# Tuning a helical minibinder against an AfsR/SARP regulator

The starting design is a 71-residue minibinder that rests mainly on its second helix, with support from the preceding loop and from helices 1 and 3. Its target is an AfsR/SARP family transcriptional regulator from Streptomycetaceae, possibly a single domain of it.

Target sequence: MRFGVLGPLHAQITGLEVLLEGPRQAKVLAALLVDANKLVTTERLVAVLWDEKAPATAVRQVQDAVSGLRRNLAACGAPSSLISTRRGGYQINLAPDQLDRLEFDRERHLAEGHEAPLEKAAGLRRALACWRGAALADISSQVLELDAARLNEKRAATYKQCGTRSRARIRCRLMRCETAAAFPR

Starting binder: HHHHYSLAELYAIRDEMRRRGFYSLYFQLDYFLRLVEDNGGHATPATEEAMARIVDEWERARDADDHRRHH

Folding the sequences together gives this model.
């Protein structure tokens, strides 16, 4: 199975695209993936979904979205342990090769262990190959926008280490930051 | 006007955001406070500006919330 946040949200299991039923399921999955293998609190999911405009039924709607997401993942062959219910929230359990963000972090870490410039640059190019576009480009959430901006900044820093010259201006509504990057496509 | 807040004041503001149910502002401020922690207690100018914007939004939301409670 393969998940992605280093571009438009992506979920594929056994060659099947996972059905995400509306923006709530997509945002829940994105929130779980940016914090893969960590507890994501129900409070955080409520903030991701509604910012400060949460309905009185927000907690129930989070439970329903997670339940629907679990069903759609299971329909593609996902194990029942993929999304765990924890005290106060949920956790998605993934190996590094199952999520582009985890693979990017691993490849970047391995590349930083090389002292030879050509080997380091080759490793950094492998890390950059995990990217398909701007992080979470199809997801609208003020809370997740911060995680996306951090990921995009890591991409730009990795490009700079590779010696590739180009600029792309990336804005976050809460941070007026500028990211220098060369992005294919 | 932006008020310059100490780190201790910003953590207290973050905790009040959560107590009042302003979870989006809570997680946004918490994000930048964790960046400060990861940078040895030092905030970059961009991080300081972002936290100031979040606190300004908080103060407006708090004032509007207080107004609703009195009406």
């Amino acid at each position: 199975m393969r998940f992605g946040v280093l571009g438009p949200l992506h979920a594929q299991i056994t060659g099947l695209e996972v059905l995400l039923e509306g923006p709530r399921q997509a945002k829940v999955l994105a929130a779980l993936l940016v914090d893969a293998n960590k507890l994501v609190t129900t409070e955080r999911l409520v903030a991701v979904l509604w910012d400060e405009k949460a309905p009185a039924t927000a907690v129930r709607q989070v439970q329903d979205a997670v339940s629907g997401l679990r069903r759609n993942l299971a329909a593609c062959g996902a194990p029942s342990s993929l999304i765990s219910t924890r005290r106060g929230g949920y956790q998605i359990n993934l190996a590094p090769d199952q999520l582009d963000r985890l693979e990017f972090d691993r490849e970047r870490h391995l590349a930083e262990g090389h002292e030879a410039p050509l080997e380091k640059a080759a490793g950094l190019r492998r890390a950059l190959a995990c990217w398909r576009g701007a992080a979470l480009a199809d997801i609208s959430s003020q809370v997740l926008e911060l995680d996306a901006a951090r990921l995009n900044e890591k991409r730009a820093a990795t490009y700079k280490q590779c010696g590739t010259r180009s600029r792309a201006r990336i804005r976050c509504r809460l941070m007026r930051c500028e990211t220098a990057a060369a992005f294919p496509r | 006007h932006h008020h310059h807040y100490s780190l201790a004041e910003l953590y207290a503001i973050r905790d009040e955001m959560r107590r009042r149910g302003f979870y989006s502002l809570y997680f946004q401020l918490d994000y930048f406070l964790r960046l400060v922690e990861d940078n040895g207690g030092h905030a970059t100018p961009a991080t300081e500006e972002a936290m100031a914007r979040i606190v300004d939004e908080w103060e407006r939301a708090r004032d509007a919330d207080d107004h609703r409670r009195h009406h």

Binder F27 lies against E43, R44 and A47 on a target helix, and binder R18 forms a salt bridge with the same E43. Binder residues 22 to 25 meet the target loop around E52, while binder Q28, Y31 and F32 gather around target L146.

All structures here, and whether each mutation helps or hurts binding, are computed predictions with no measurement to confirm them. Mutations are always in the binder, and each variant is built on and compared with the incumbent, the best design so far.

## The aromatic face and its flanking helices

F27I with A50P is strongly disfavored by the calculation. It removes the ring lying on target E43, R44 and A47 and puts proline into helix 3, where alanine grazed target L174. No reliable binding pose emerges. Lost packing and a disrupted helix are both plausible causes.

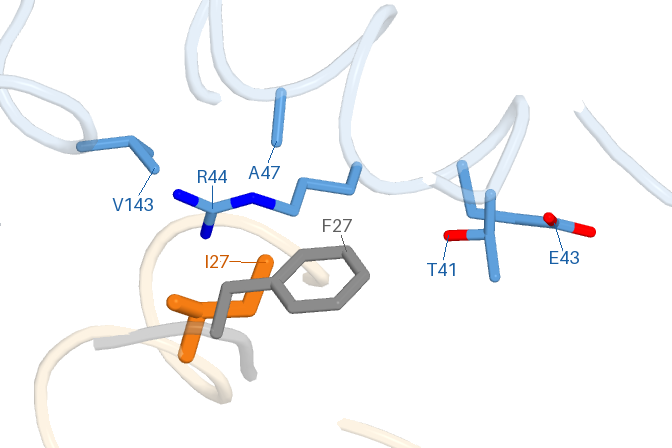
F27I beside target E43, R44 and A47, with the old side chain gray, the new one orange and target residues blue. These views use one predicted model apiece and draw its polar contacts as dashes; the description keeps to bonds found in a majority of the models.

Pairing F22W with R53Y is also heavily disfavored. Binder F22 rested on target E52, and binder R53 sat against the like-charged target R176. Tyrosine should relieve that repulsion, but the variant cannot be placed with confidence, so contacts do not explain the result.

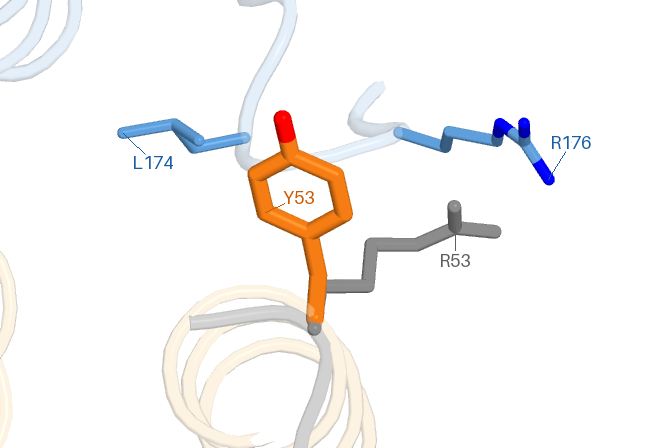
R53Y near target L174 and R176, overlaid on the incumbent's pose.

F27E, Y31F and E57V together are sharply disfavored, and the pose is uncertain. Glutamate would bring a negative charge near target E43, a likely cost. Y31F deletes the hydroxyl that bonded to the backbone of target L146, while binder E57 had no lasting contact.

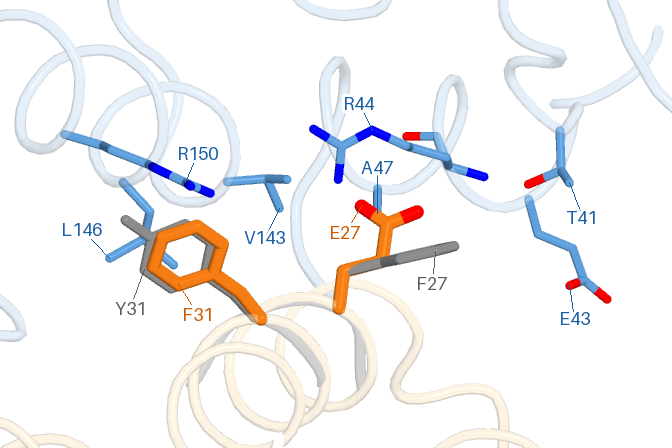
F27E and Y31F near target E43, R44, L146 and R150, overlaid on the incumbent's pose.

With F22E, Y31R and F32M, the calculation strongly disfavors the variant and gives no dependable pose. The lost rings covered target E52, L146, R150 and M175. Repulsion may add to the damage, since the glutamate would approach target E52 and the arginine target R150.

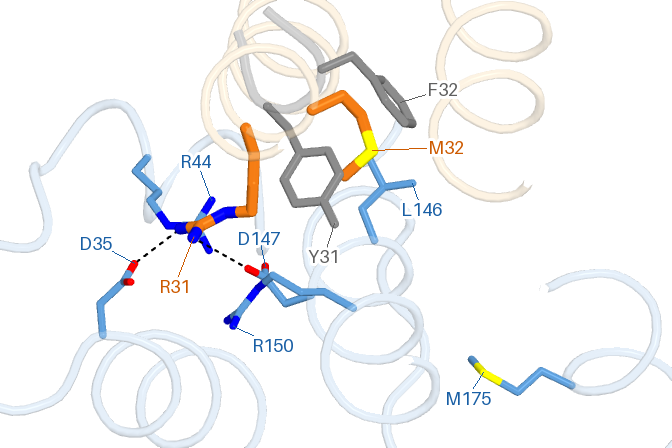
Y31R and F32M with target L146, D147, R150 and M175.

The combination of R18P, F32M and E49D is heavily disfavored, leaving the binder's placement unresolved. Proline gives up the salt bridge to target E43 and may distort helix 1. Methionine replaces a ring on target L146 and M175, whereas binder E49 only brushed target R176.

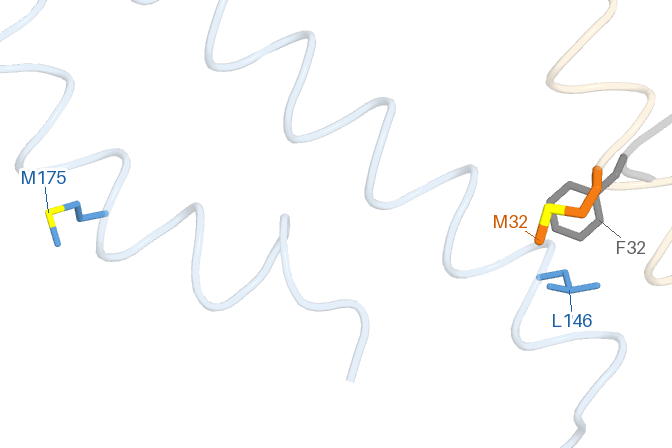
F32M beside target L146 and M175.

R18K, F22R and F27N are disfavored by a wide margin, again without a trustworthy pose. Lysine keeps the charge that paired with target E43, but the rings on the target's loop and adjoining helix both become polar side chains, probably sacrificing packing.

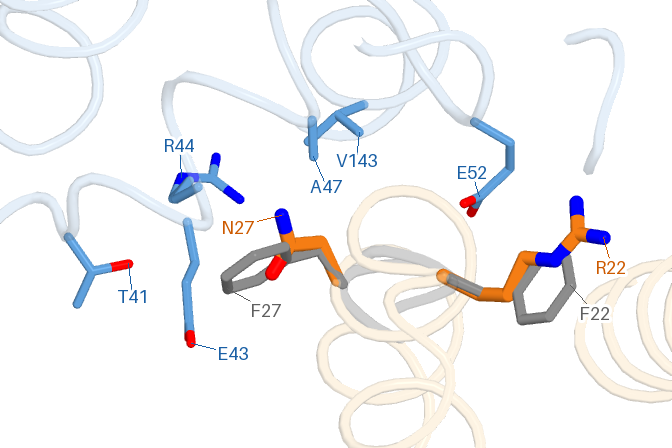
F27N and F22R near target E43, R44, A47 and E52, overlaid on the incumbent's pose.

Y31D plus F32H is strongly disfavored too. Both original rings lay against target L146, and aspartate seems a poor partner for leucine, though no clear pose is available to check this.

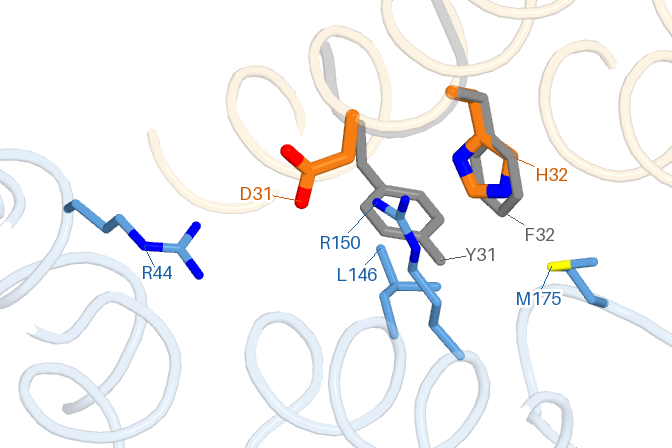
Y31D and F32H near target L146, R150 and M175, overlaid on the incumbent's pose.

## The binder loop and the start of helix 2

Y23F with E57D is neutral in the calculation, so the starting design remains the incumbent. Phenylalanine keeps the packing against target E43 and the backbone hydrogen bond to target E52, suggesting that the hydroxyl is dispensable here. Neither acid at binder position 57 holds a steady contact.

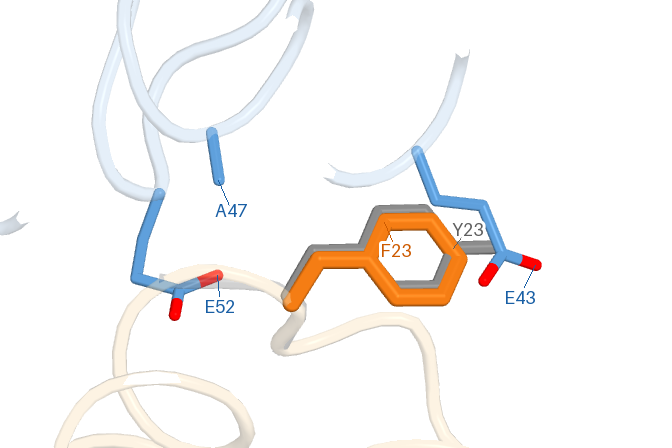
Y23F with target E43, A47 and E52.

G21R, F27M and D56R are favored by the calculation, and all are carried forward. Where glycine only skimmed target E52, arginine lies along target K53, A54 and A56, despite the lysine's like charge. Both its backbone and its side chain hydrogen-bond to the backbone of target A54. Methionine still covers target E43, R44 and A47, and binder position 56 stays out of steady contact.

The pose also shifts. Binder F22 moves from target E52 to K53, binder Y23 gains target V46 and A47 but loses its backbone bond to E52, and binder S24 loses its hydrogen bond to target D51. The new hold on the loop plausibly helps, but no mutation is tested alone.

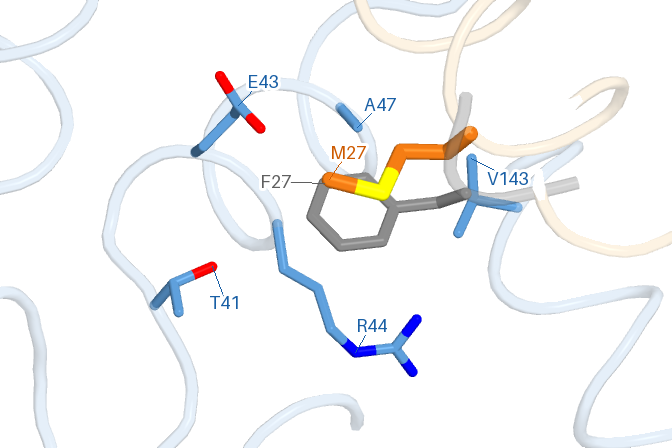
F27M against target E43, R44 and A47.

R21I with E57D is strongly disfavored, and no credible pose remains. Isoleucine cannot make arginine's side-chain bond to target A54. Binder E57 only grazes target Q142, and E57D was tolerated in the earlier pose, so R21I is the likelier cause.

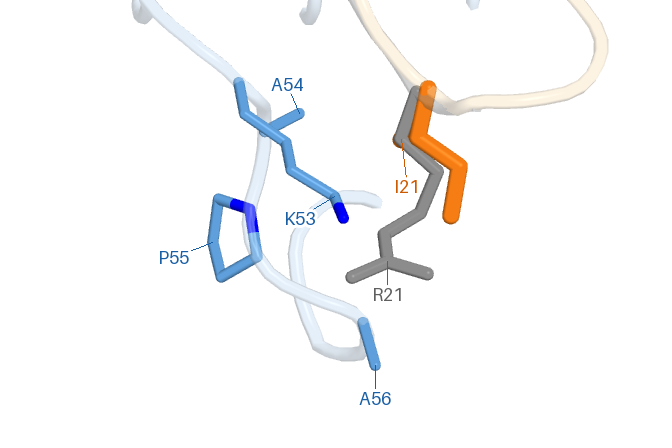
R21I near target K53, A54, P55 and A56, overlaid on the incumbent's pose.

## The patch around target L146

Y31F combined with E49R is favored and becomes the incumbent. Binder Y31 had already lost its hydrogen bond to target L146, and phenylalanine preserves the packing on target L146 and R150. Binder position 49 has no steady contact before or after. Elsewhere, a like-charge approach between binder R69 and target K53 disappears, which may contribute.

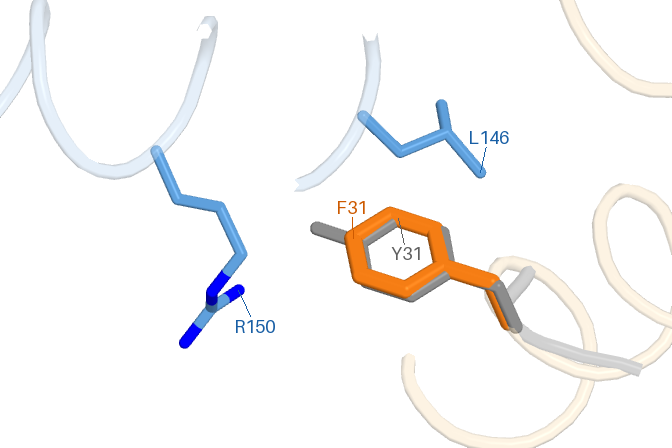
Y31F beside target L146 and R150.

Given F31H and E57K, the calculation favors the variant, and both mutations are kept. Histidine stays on target L146 but no longer packs against target R150, while lysine touches target Q142 as lightly as glutamate did. These contacts do not explain the gain.

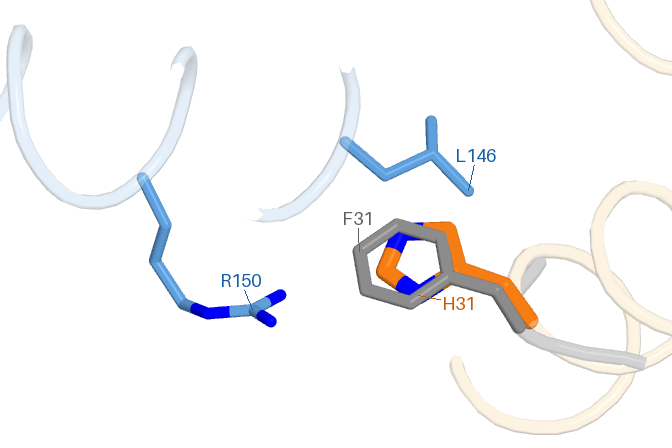
F31H beside target L146 and R150.

## Along helix 2 and back to the loop

Y23N, Y26K and M27Y are disfavored by the calculation. Asparagine retains target V46 and A47 but loses E43 and A54. Lysine turns a glancing contact with target E43 into a salt bridge, and tyrosine covers the same residues as methionine. The new bridge apparently does not offset the other changes.

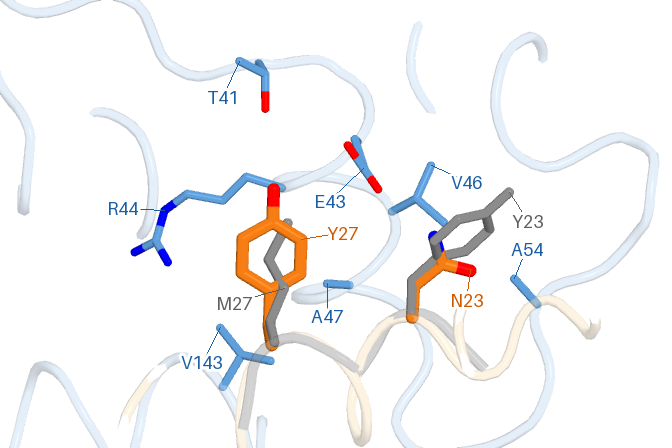
M27Y and Y23N with target E43, R44, V46, A47 and A54.

R21G, Y23W and H31N are heavily disfavored. Glycine keeps the backbone bond to target A54 but loses arginine's side-chain bond and its packing on target K53 and A56. Tryptophan gives up target A54, asparagine still touches target L146, and binder R18 stops packing on target E43. A looser grip on the target loop is a reasonable reading.

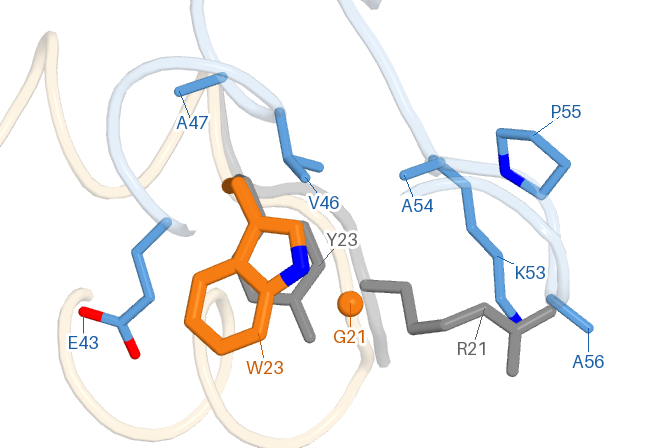
Y23W and R21G with target E43, V46, K53, A54 and A56.

The variant carrying R20Y, R21M and Q28W is strongly disfavored. Binder position 20 still only brushes target K53. Methionine packs on target A54 and keeps the backbone bond, but loses arginine's other contacts. Tryptophan trades glutamine's hydrogen bond with target Q142 for one to that residue's backbone, and reaches target A182, F183 and P184.

Binder S24 also gains a bond to target Q142, and binder L25 and I54 meet target F183, but binder F32 leaves target L146. The added contacts seem not to repay those lost.

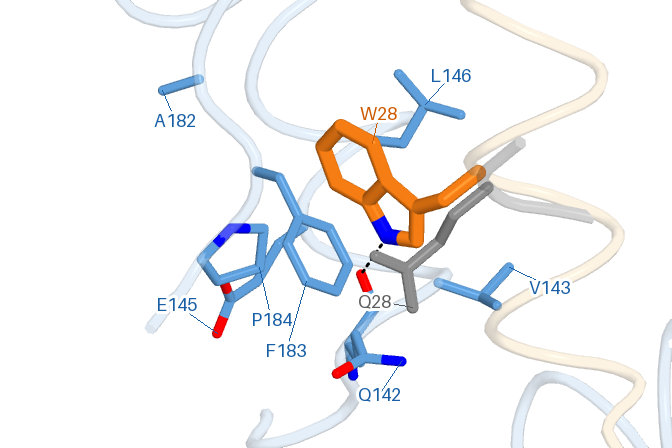
Q28W with target Q142, L146, A182, F183 and P184.

## The resulting interface

The best design carries G21R, F27M, Y31H, E49R, D56R and E57K. The calculation strongly favors it over the start and models its interface with confidence.

Final binder: HHHHYSLAELYAIRDEMRRRRFYSLYMQLDHFLRLVEDNGGHATPATERAMARIVRKWERARDADDHRRHH

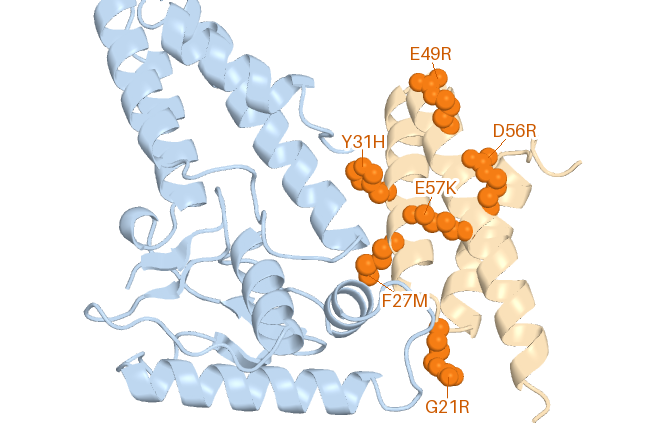
The final complex, with the target pale blue, the binder pale orange and side chains that differ from the start as orange spheres.

Mutations always came in groups, so single-position preferences are inferences. At the target loop, the predictions favor arginine at binder position 21, bonding to the backbone of target A54. Beside it, binder F22 packs against target K53, and binder D65 forms a salt bridge with that lysine.

On the target helix spanning E43 to A47, they favor a tyrosine-sized ring at binder position 23 and a nonpolar side chain such as methionine at 27, with binder R18 pairing with target E43. Around target L146, they favor a ring such as histidine or phenylalanine at binder position 31, phenylalanine at 32, and glutamine at 28 bonding to target Q142.

The predictions argue against proline in the helices, acids at binder positions 22, 27 or 31, and giving up binder R21, even when new contacts appear elsewhere.